# Side-chain replacements in a minibinder against a TIGR03067 domain-containing protein

The target was a TIGR03067 domain-containing protein from Singulisphaera acidiphila.

Target sequence: MRRYVVAILMACASLSADAPKEGASDADKAKIQGGWFTSSSQIDGGSVEVYLTEPDLIFENNELVLYGMRLGRYTLNASKTPKTMDWIIDRGYGKGTTAGIYTIKDDVLTICLAGAPGLPRPDSFTSKKGSKRQLFVYKRKL

Starting binder sequence: NAMAVFLFALARALSLMDAGDPDPDPDEIAEEVEEEFGIDPDDADDLREMAADIVESLRNKRRKNQ

Structure prediction before any mutation:
């Protein structure tokens, strides 16, 4: 029965052109899975760059791993403009939900986060002095 | 900015390990971060938790590399 239903849906492939917006989020979620290296960072007035031999940021299903530490989870919504991403951090400094935006193109993932939980979601990929925004460009390879 | 705080603590822990301290004290790292960023006392426990996580992660990586 399940294969029969799938076969019918594939024969009506024109329906996939109007796929639900949740499908767009699932597609982007699949694209970001795995490890990312920081290519650049801009944090309101500067940043400290730390180089490890492992990816700086790893997405594992719904979980967020930063510099080898499993800190919480994330959600994303590809139906927004810009697309939105939340980091839900369960431990340490910065615990809470940090609002952000993202874009992914090929092997480049750009994320702009509010400076801390409770601050407004960024509306653009900028981190000028005074903005309290955190802008990261990630790449699959160094 | 939470990532700036995190990255500073990480860099400090690495610096201490590179200088020959195999097991940096998370409380000392947290104290330096508090001074550098003026951390609200209400966040001090979370900061120490973060510093402890950082030191433990770096220690585990060094054990694997040996």
């Amino acid at each position: 029965m399940r294969r029969y239903v799938v076969a019918i849906l594939m024969a009506c492939a024109s329906l996939s052109a109007d796929a639900p917006k949740e499908g767009a989020s699932d597609a982007d979620k699949a694209k970001i899975q795995g490890g990312w290296f920081t290519s650049s960072s801009q944090i309101d007035g500067g940043s400290v760059e730390v180089y490890l031999t492992e990816p700086d940021l790893i997405f594992e299903n719904n979980e967020l791993v930063l510099y080898g530490m499993r800190l919480g989870r994330y959600t994303l919504n590809a139906s927004k403009t810009p697309k939105t991403m939340d980091w839900i951090i369960d431990r340490g400094y910065g615990k809470g939900t940090t609002a952000g935006i993202y874009t992914i193109k090929d092997d480049v993932l750009t994320i702009c986060l509010a400076g801390a939980p409770g601050l407004p979601r960024p509306d653009s990929f900028t981190s000028k002095k005074g903005s309290k925004r955190q802008l990261f460009v990630y790449k699959r390879k160094l | 900015n939470a990532m700036a705080v995190f990255l500073f603590a990480l860099a400090r822990a690495l610096s201490l390990m590179d200088a020959g301290d195999p097991d940096p004290d998370p409380d000392e790292i947290a104290e330096e971060v508090e001074e550098e960023f003026g951390i609200d006392p209400d966040d001090a426990d979370d900061l120490r938790e973060m510093a402890a996580d950082i030191v433990e992660s770096l220690r585990n990586k060094r054990r694997k590399n040996q």

All structures and effects on binding were computed predictions rather than measurements.

## 1. Asp43Ser and Ile54Arg

Carrying Asp43Ser and Ile54Arg, the binder was greatly impaired in predicted binding relative to the starting design, which remained the parent sequence. In the binder's third helix, Asp43 had rested against target Tyr93 and Ile54 against target Met69. The variant could not be placed reliably on the target. A charged arginine may have suited the methionine surface poorly, but neither replacement was tested alone.

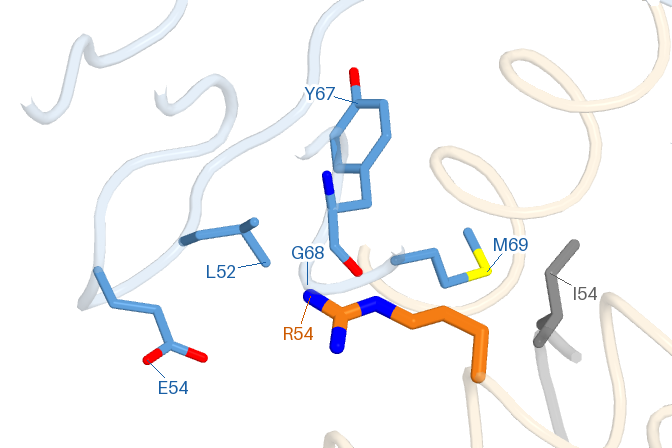
Ile54Arg near target Tyr67, Gly68 and Met69, with the old side chain gray, the new one orange and target residues blue. Here and below, any dashes link polar atoms that lie close in one sampled model; the text goes by what most predictions agree on, which may be fewer bonds.

## 2. Lys61Ile

Against the parent sequence, Lys61Ile was predicted to give a far better binder, and it was carried forward. Lys61, late in the third helix, had formed a salt bridge with target Glu54. Isoleucine only grazed target Leu52, Thr53, Glu54 and Tyr67, while binder Asn65 gained a hydrogen bond to target Thr53. This partly nonpolar patch may prefer an uncharged side chain, although such light contacts did not fully explain the gain.

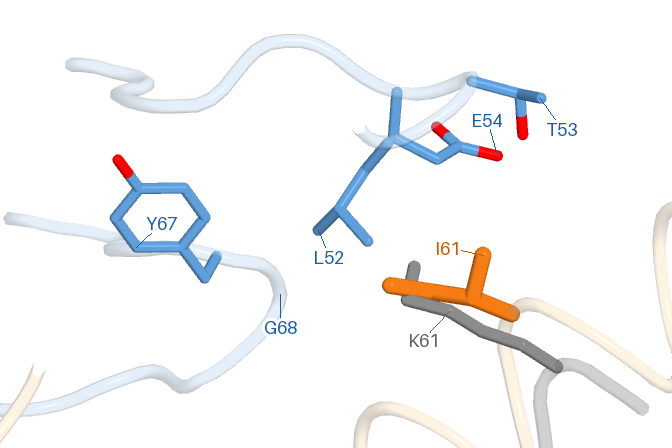
Lys61Ile beside target Leu52, Thr53, Glu54 and Tyr67.

## 3. Asp46Glu and Asp53Glu

With Asp46Glu and Asp53Glu, the binder was expected to engage the target less readily, and the pair was discarded. Both third-helix replacements added a methylene group without altering charge. Glu46 stayed against target Gly92 but lost the salt bridge to Lys95 and the backbone hydrogen bond to Tyr93. Glu53 kept its salt bridge to target Arg91 but no longer lay against that residue. The binder's N-terminus also lost hydrogen bonds, suggesting that the longer side chains disturbed the wider fit.

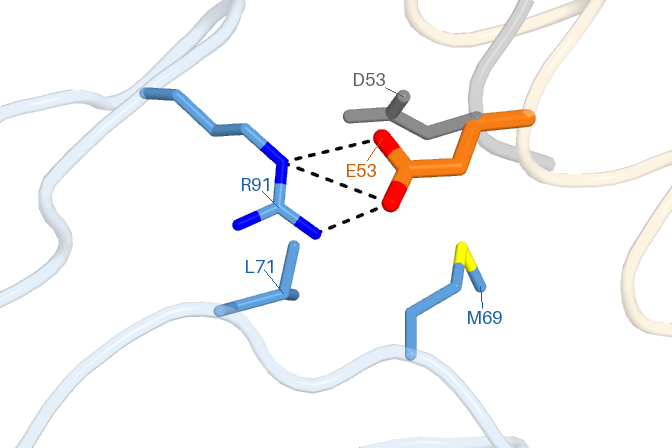
Asp53Glu with target Met69, Leu71 and Arg91.

## 4. Ala11Gly and Ile61Lys

Bearing Ala11Gly and Ile61Lys, the binder showed weaker modelled binding than the parent sequence, which was retained. Glycine removed the first helix's faint contact from Ala11 to target Val50, and it generally destabilizes helices. Lys61 restored the salt bridge to target Glu54 and bonded to the Tyr67 backbone, but binder Asn65 lost its hydrogen bond to target Thr53. This agreed with round 2, although the glycine may also have contributed.

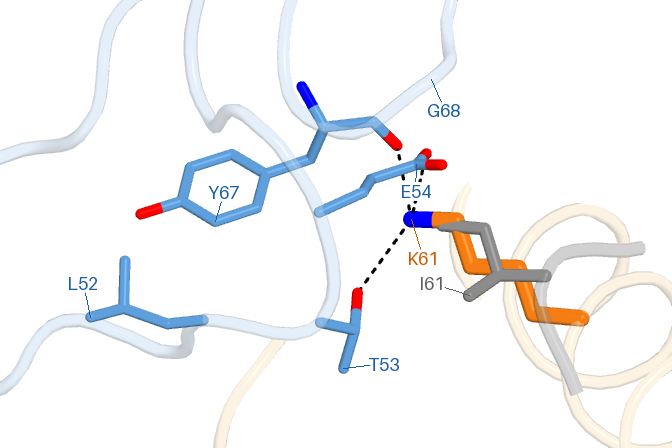
Ile61Lys among target Leu52, Thr53, Glu54 and Tyr67.

## 5. Leu14Lys and Lys64Arg

Leu14Lys with Lys64Arg was predicted to yield a better binder than the parent sequence, and both were adopted. In the first helix, Leu14 had touched target Val50 and Leu52, whereas lysine kept only Leu52. Near the binder's C-terminus, Arg64 preserved the salt bridge to target Glu54. No new contact accounted for the improvement, and neither replacement could be credited separately.

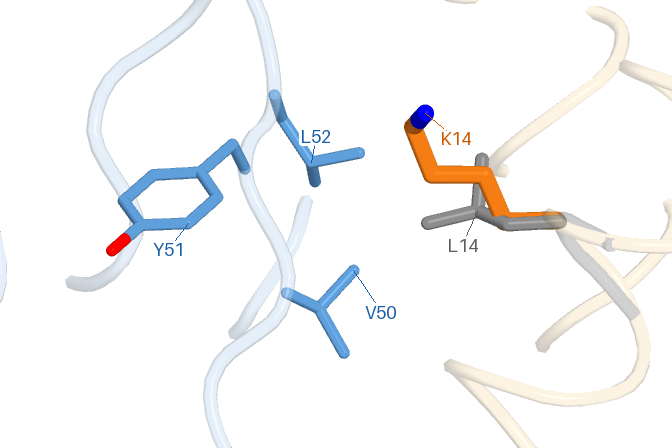
Leu14Lys alongside target Val50, Tyr51 and Leu52.

## 6. Phe6Tyr and Ile61Leu

Given Phe6Tyr and Ile61Leu, the binder was computed to bind more readily and became the parent sequence. Phe6, in the first helix, had lain against target Leu66, Tyr67 and Met69. Tyrosine instead met Met69, Leu71 and Tyr93 and hydrogen-bonded to the Tyr93 backbone, while binder Asp46 lost its own bond to that backbone. Leu61 reached target Leu52 as well as Glu54. Either the added hydroxyl or the leucine's nonpolar contact could have helped.

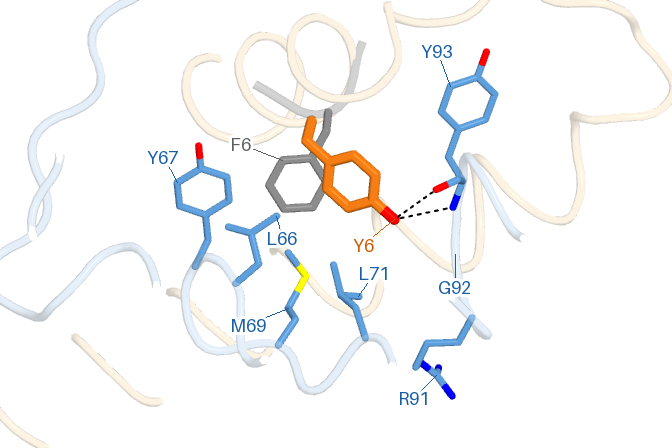
Phe6Tyr amid target Leu66, Tyr67, Met69, Leu71 and Tyr93.

## 7. Asn1Met and Tyr6Phe

Carrying Asn1Met and Tyr6Phe, the binder fell below the parent sequence in predicted binding, and neither was kept. At the binder's N-terminus, methionine exchanged target Ile43 and Gln134 for Asp44 while staying near Lys132. Phe6 returned to target Leu66 and Tyr67, lacking the hydroxyl needed to bond to Tyr93. That loss was a plausible cause, but this round did not separate the two replacements.

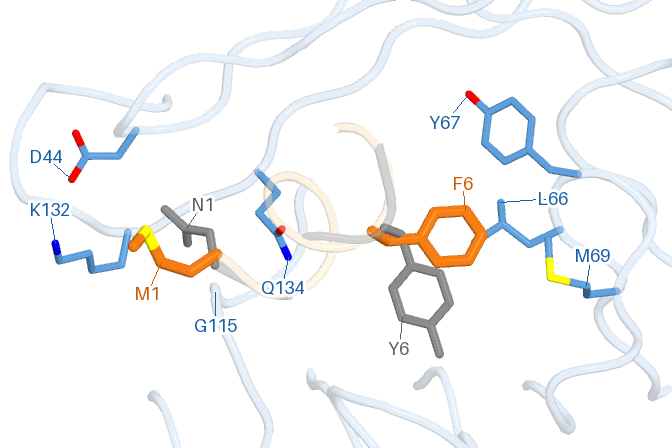
Asn1Met and Tyr6Phe with target Asp44, Leu66, Tyr67, Met69, Lys132 and Gln134.

## 8. Leu47Ile

Against the parent sequence, Leu47Ile was predicted to leave binding essentially unchanged, and leucine stayed. Both isomers contacted target Tyr93 from the third helix, although binder Met50 lost contact with target Gly92. The aromatic ring apparently accepted either branching pattern in a nonpolar neighbour.

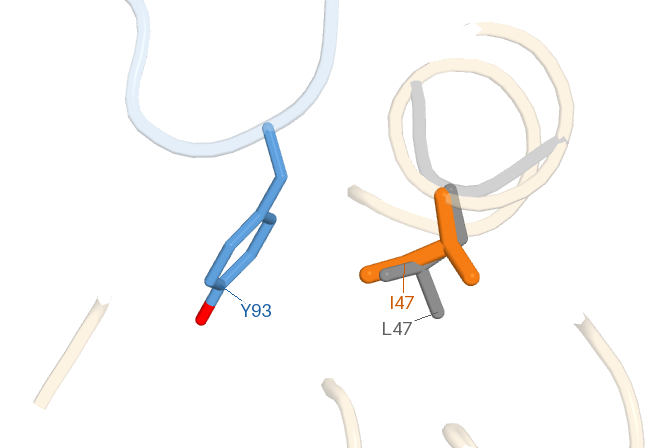
Leu47Ile next to target Tyr93.

## 9. Lys14Ala

With Lys14Ala, the binder was expected to bind less readily, so lysine was retained. Lys14 had leaned on target Leu52, whereas alanine made no lasting contact. Since leucine and lysine had both reached Leu52, this position probably needed a hydrocarbon chain long enough to span the gap.

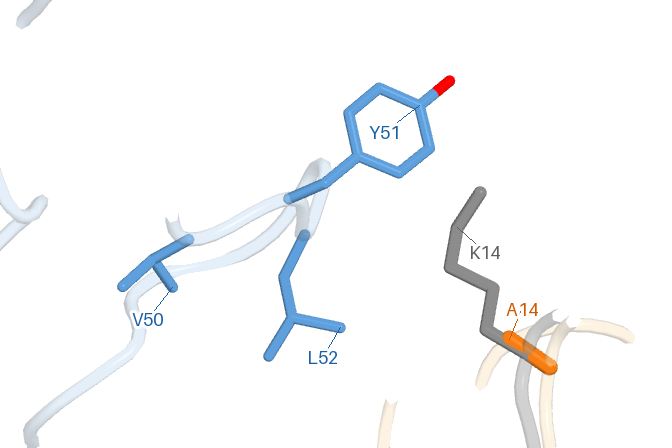
Lys14Ala near target Val50, Tyr51 and Leu52.

## 10. Leu10Trp and Leu47Gln

Bearing Leu10Trp and Leu47Gln, the binder was severely impaired in modelled binding, and the parent sequence stood. Leu10, in the first helix, had contacted target Val50 and Tyr67, but tryptophan kept only Tyr67. Gln47 still met target Tyr93, while binder Ala2 lost its hydrogen bonds to target Gly115 and Gln134. The bulky indole may have unsettled the first helix, though a polar amide beside Tyr93 could also have been costly.

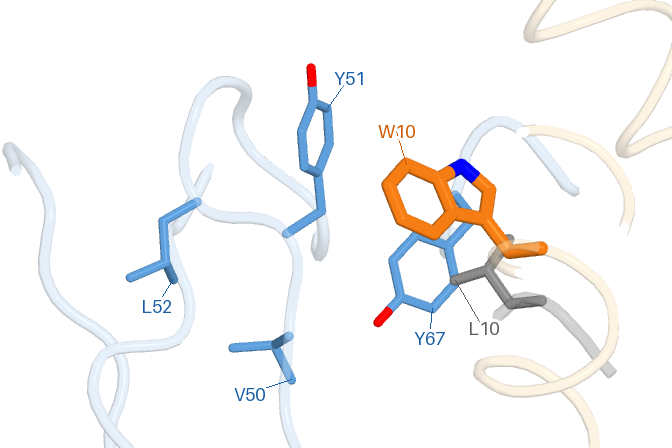
Leu10Trp beside target Val50, Leu52 and Tyr67.

## 11. Ala4Ile

Ala4Ile was predicted to make a poorer binder than the parent sequence and was dropped. Early in the first helix, isoleucine kept alanine's contact with target Ile43 and added Val48. However, binder Ala2 lost its hydrogen bond to target Gln134, and binder Met3 parted from target Trp87. The extra bulk seemed to gain local contact at its neighbours' expense.

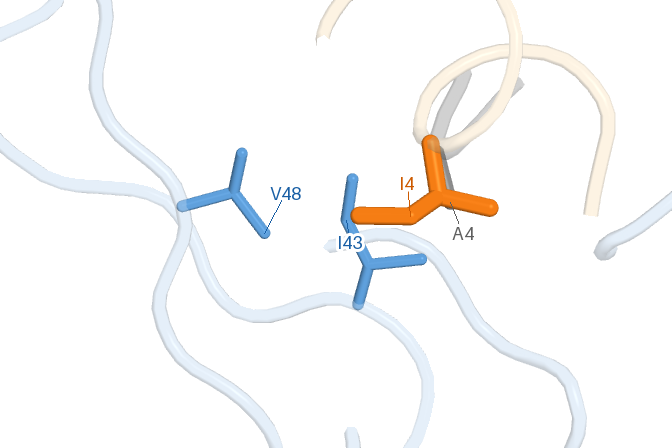
Ala4Ile with target Ile43 and Val48.

## 12. Asn1Ser and Leu10Gln

After Asn1Ser and Leu10Gln, the binder was computed to bind less readily, and both were set aside. Ser1 gave up target Ile43 and Lys132 but touched Gly115 and hydrogen-bonded to Gln134, while binder Ala2 lost its bonds to the latter two. Gln10 left target Val50 and only brushed Tyr67. A polar amide probably suited this hydrophobic patch poorly, although the N-terminal rearrangement offered another explanation.

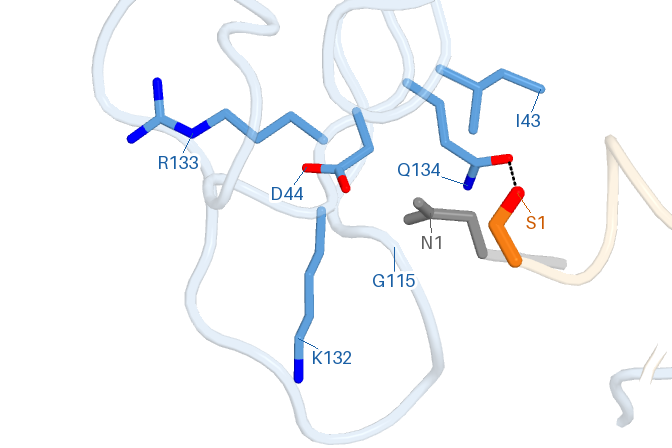
Asn1Ser among target Ile43, Gly115, Lys132 and Gln134.

## 13. Leu7Val

Carrying Leu7Val, the binder roughly matched the parent sequence in predicted binding, and the replacement was not adopted. Valine preserved the first-helix contacts of Leu7 with target Val48 and Tyr67, though binder Met3 no longer reached Tyr67. A smaller aliphatic side chain appeared sufficient here.

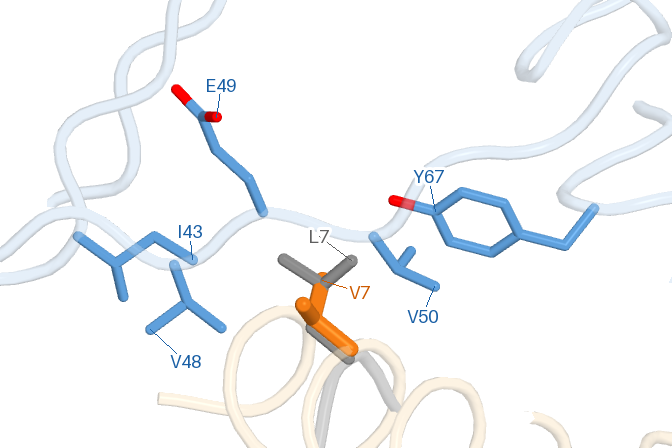
Leu7Val near target Val48, Val50 and Tyr67.

## 14. Tyr6Phe

Against the parent sequence, Tyr6Phe alone was predicted to leave a poorer binder, so tyrosine remained. The ring again traded target Leu71 and Tyr93 for Leu66 and Tyr67, and binder Met3 lost target Tyr67 and Trp87. Binder Asp46 regained its backbone bond to target Tyr93, evidently without compensating. This round isolated the hydroxyl, whose value probably lay in bonding to the Tyr93 backbone and positioning the ring.

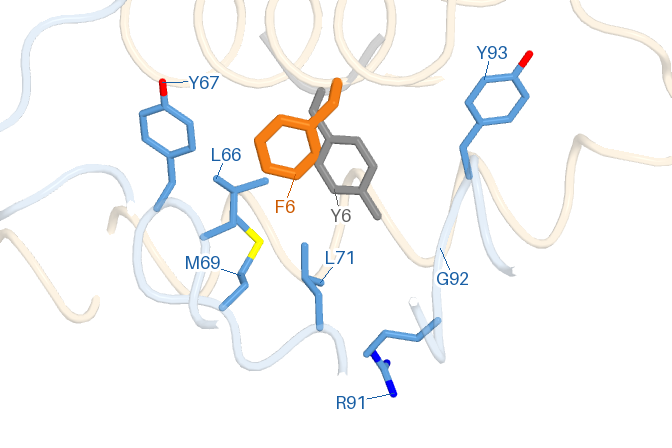
Tyr6Phe amid target Leu66, Tyr67, Met69, Leu71 and Tyr93.

## 15. Leu10Val and Asp53Glu

With Leu10Val and Asp53Glu, the binder was expected to bind far less readily, and neither was kept. Val10 touched target Tyr67 but not Val50. Glu53 retained contact with target Met69 and the salt bridge to Arg91, yet binder Glu49 lost its own bridge to that arginine. Valine may have been too short, or the longer acid may have disturbed the charge pairing around Arg91.

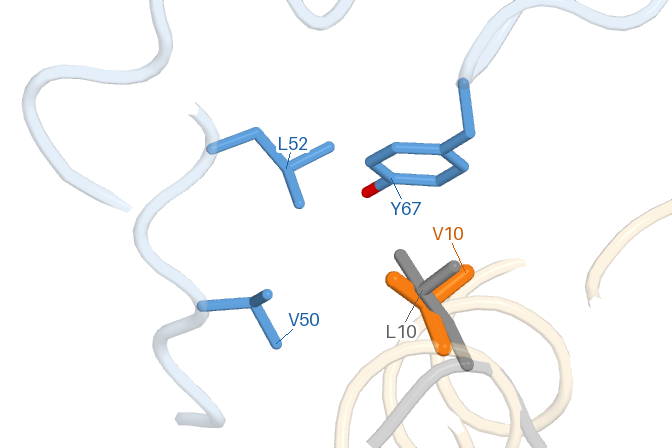
Leu10Val alongside target Val50, Leu52 and Tyr67.

## 16. Ile39Val

Bearing Ile39Val, the binder was about equal in modelled binding to the parent sequence, which was retained. Ile39, in the loop before the third helix, had rested on target Tyr93, and the shorter valine only skimmed it. Close contact from this position therefore seemed to contribute little.

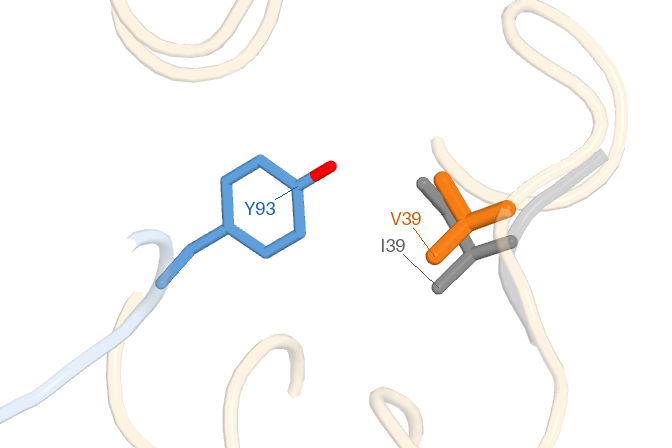
Ile39Val beside target Tyr93.

## 17. Val5Asn and Asn65Asp

Val5Asn with Asn65Asp was predicted to produce a far poorer binder than the parent sequence, and the pair was rejected. In the first helix, Asn5 kept little of valine's contact with target Tyr93, and at the binder's other end Asp65 lost the hydrogen bond to target Thr53. The binder shifted on the target, rearranging its N-terminal contacts. Lost nonpolar cover on Tyr93, or a new negative charge near target Glu54, could have been responsible.

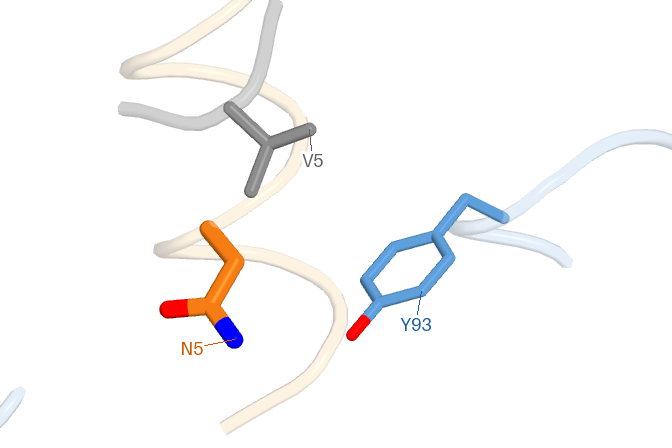
Val5Asn next to target Tyr93.

## The resulting design and the target's preferences

The best design was that of round 6, which differed from the start by Phe6Tyr, Leu14Lys, Lys61Leu and Lys64Arg. Its interface was modelled with confidence, and its predicted binding was far better than that of the starting design.

Final binder sequence: NAMAVYLFALARAKSLMDAGDPDPDPDEIAEEVEEEFGIDPDDADDLREMAADIVESLRNLRRRNQ

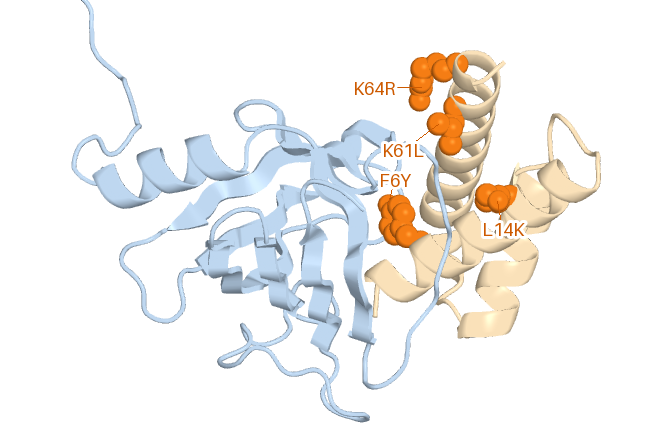
The whole final complex, with the target pale blue, the binder pale orange and side chains that differ from the start as orange spheres.

The predictions favored an interface carried by the binder's first and third helices. In the first, the Ala2 backbone bonded to target Gly115 and Gln134, while Met3 lay among target Leu66, Tyr67, Trp87 and Phe136. Single replacements supported a small residue at position 4, a hydrogen-bonding tyrosine at position 6, and a side chain at position 14 long enough to reach target Leu52. Leucine seemed the best fit at position 10, since every alternative lost target Val50, although each came with a second replacement.

In the third helix, the favored design set Asp46, Glu49 and Asp53 against target Arg91 and Lys95, and nonpolar Met50 and Ile54 against target Tyr93 and Met69, respectively. An aliphatic residue was preferred to lysine at position 61, with binder Arg64 pairing with target Glu54 and binder Asn65 bonding to target Thr53.

Conservative aliphatic exchanges were tolerated at binder positions 7, 39 and 47. The predictions argued against added bulk at position 4, removal of the hydroxyl at position 6 and truncation at position 14. Less certainly, because the evidence came from paired replacements, they also disfavored longer acids at positions 46 and 53, an acid at position 65, and polar or charged side chains at the nonpolar positions 5, 10, 47 and 54.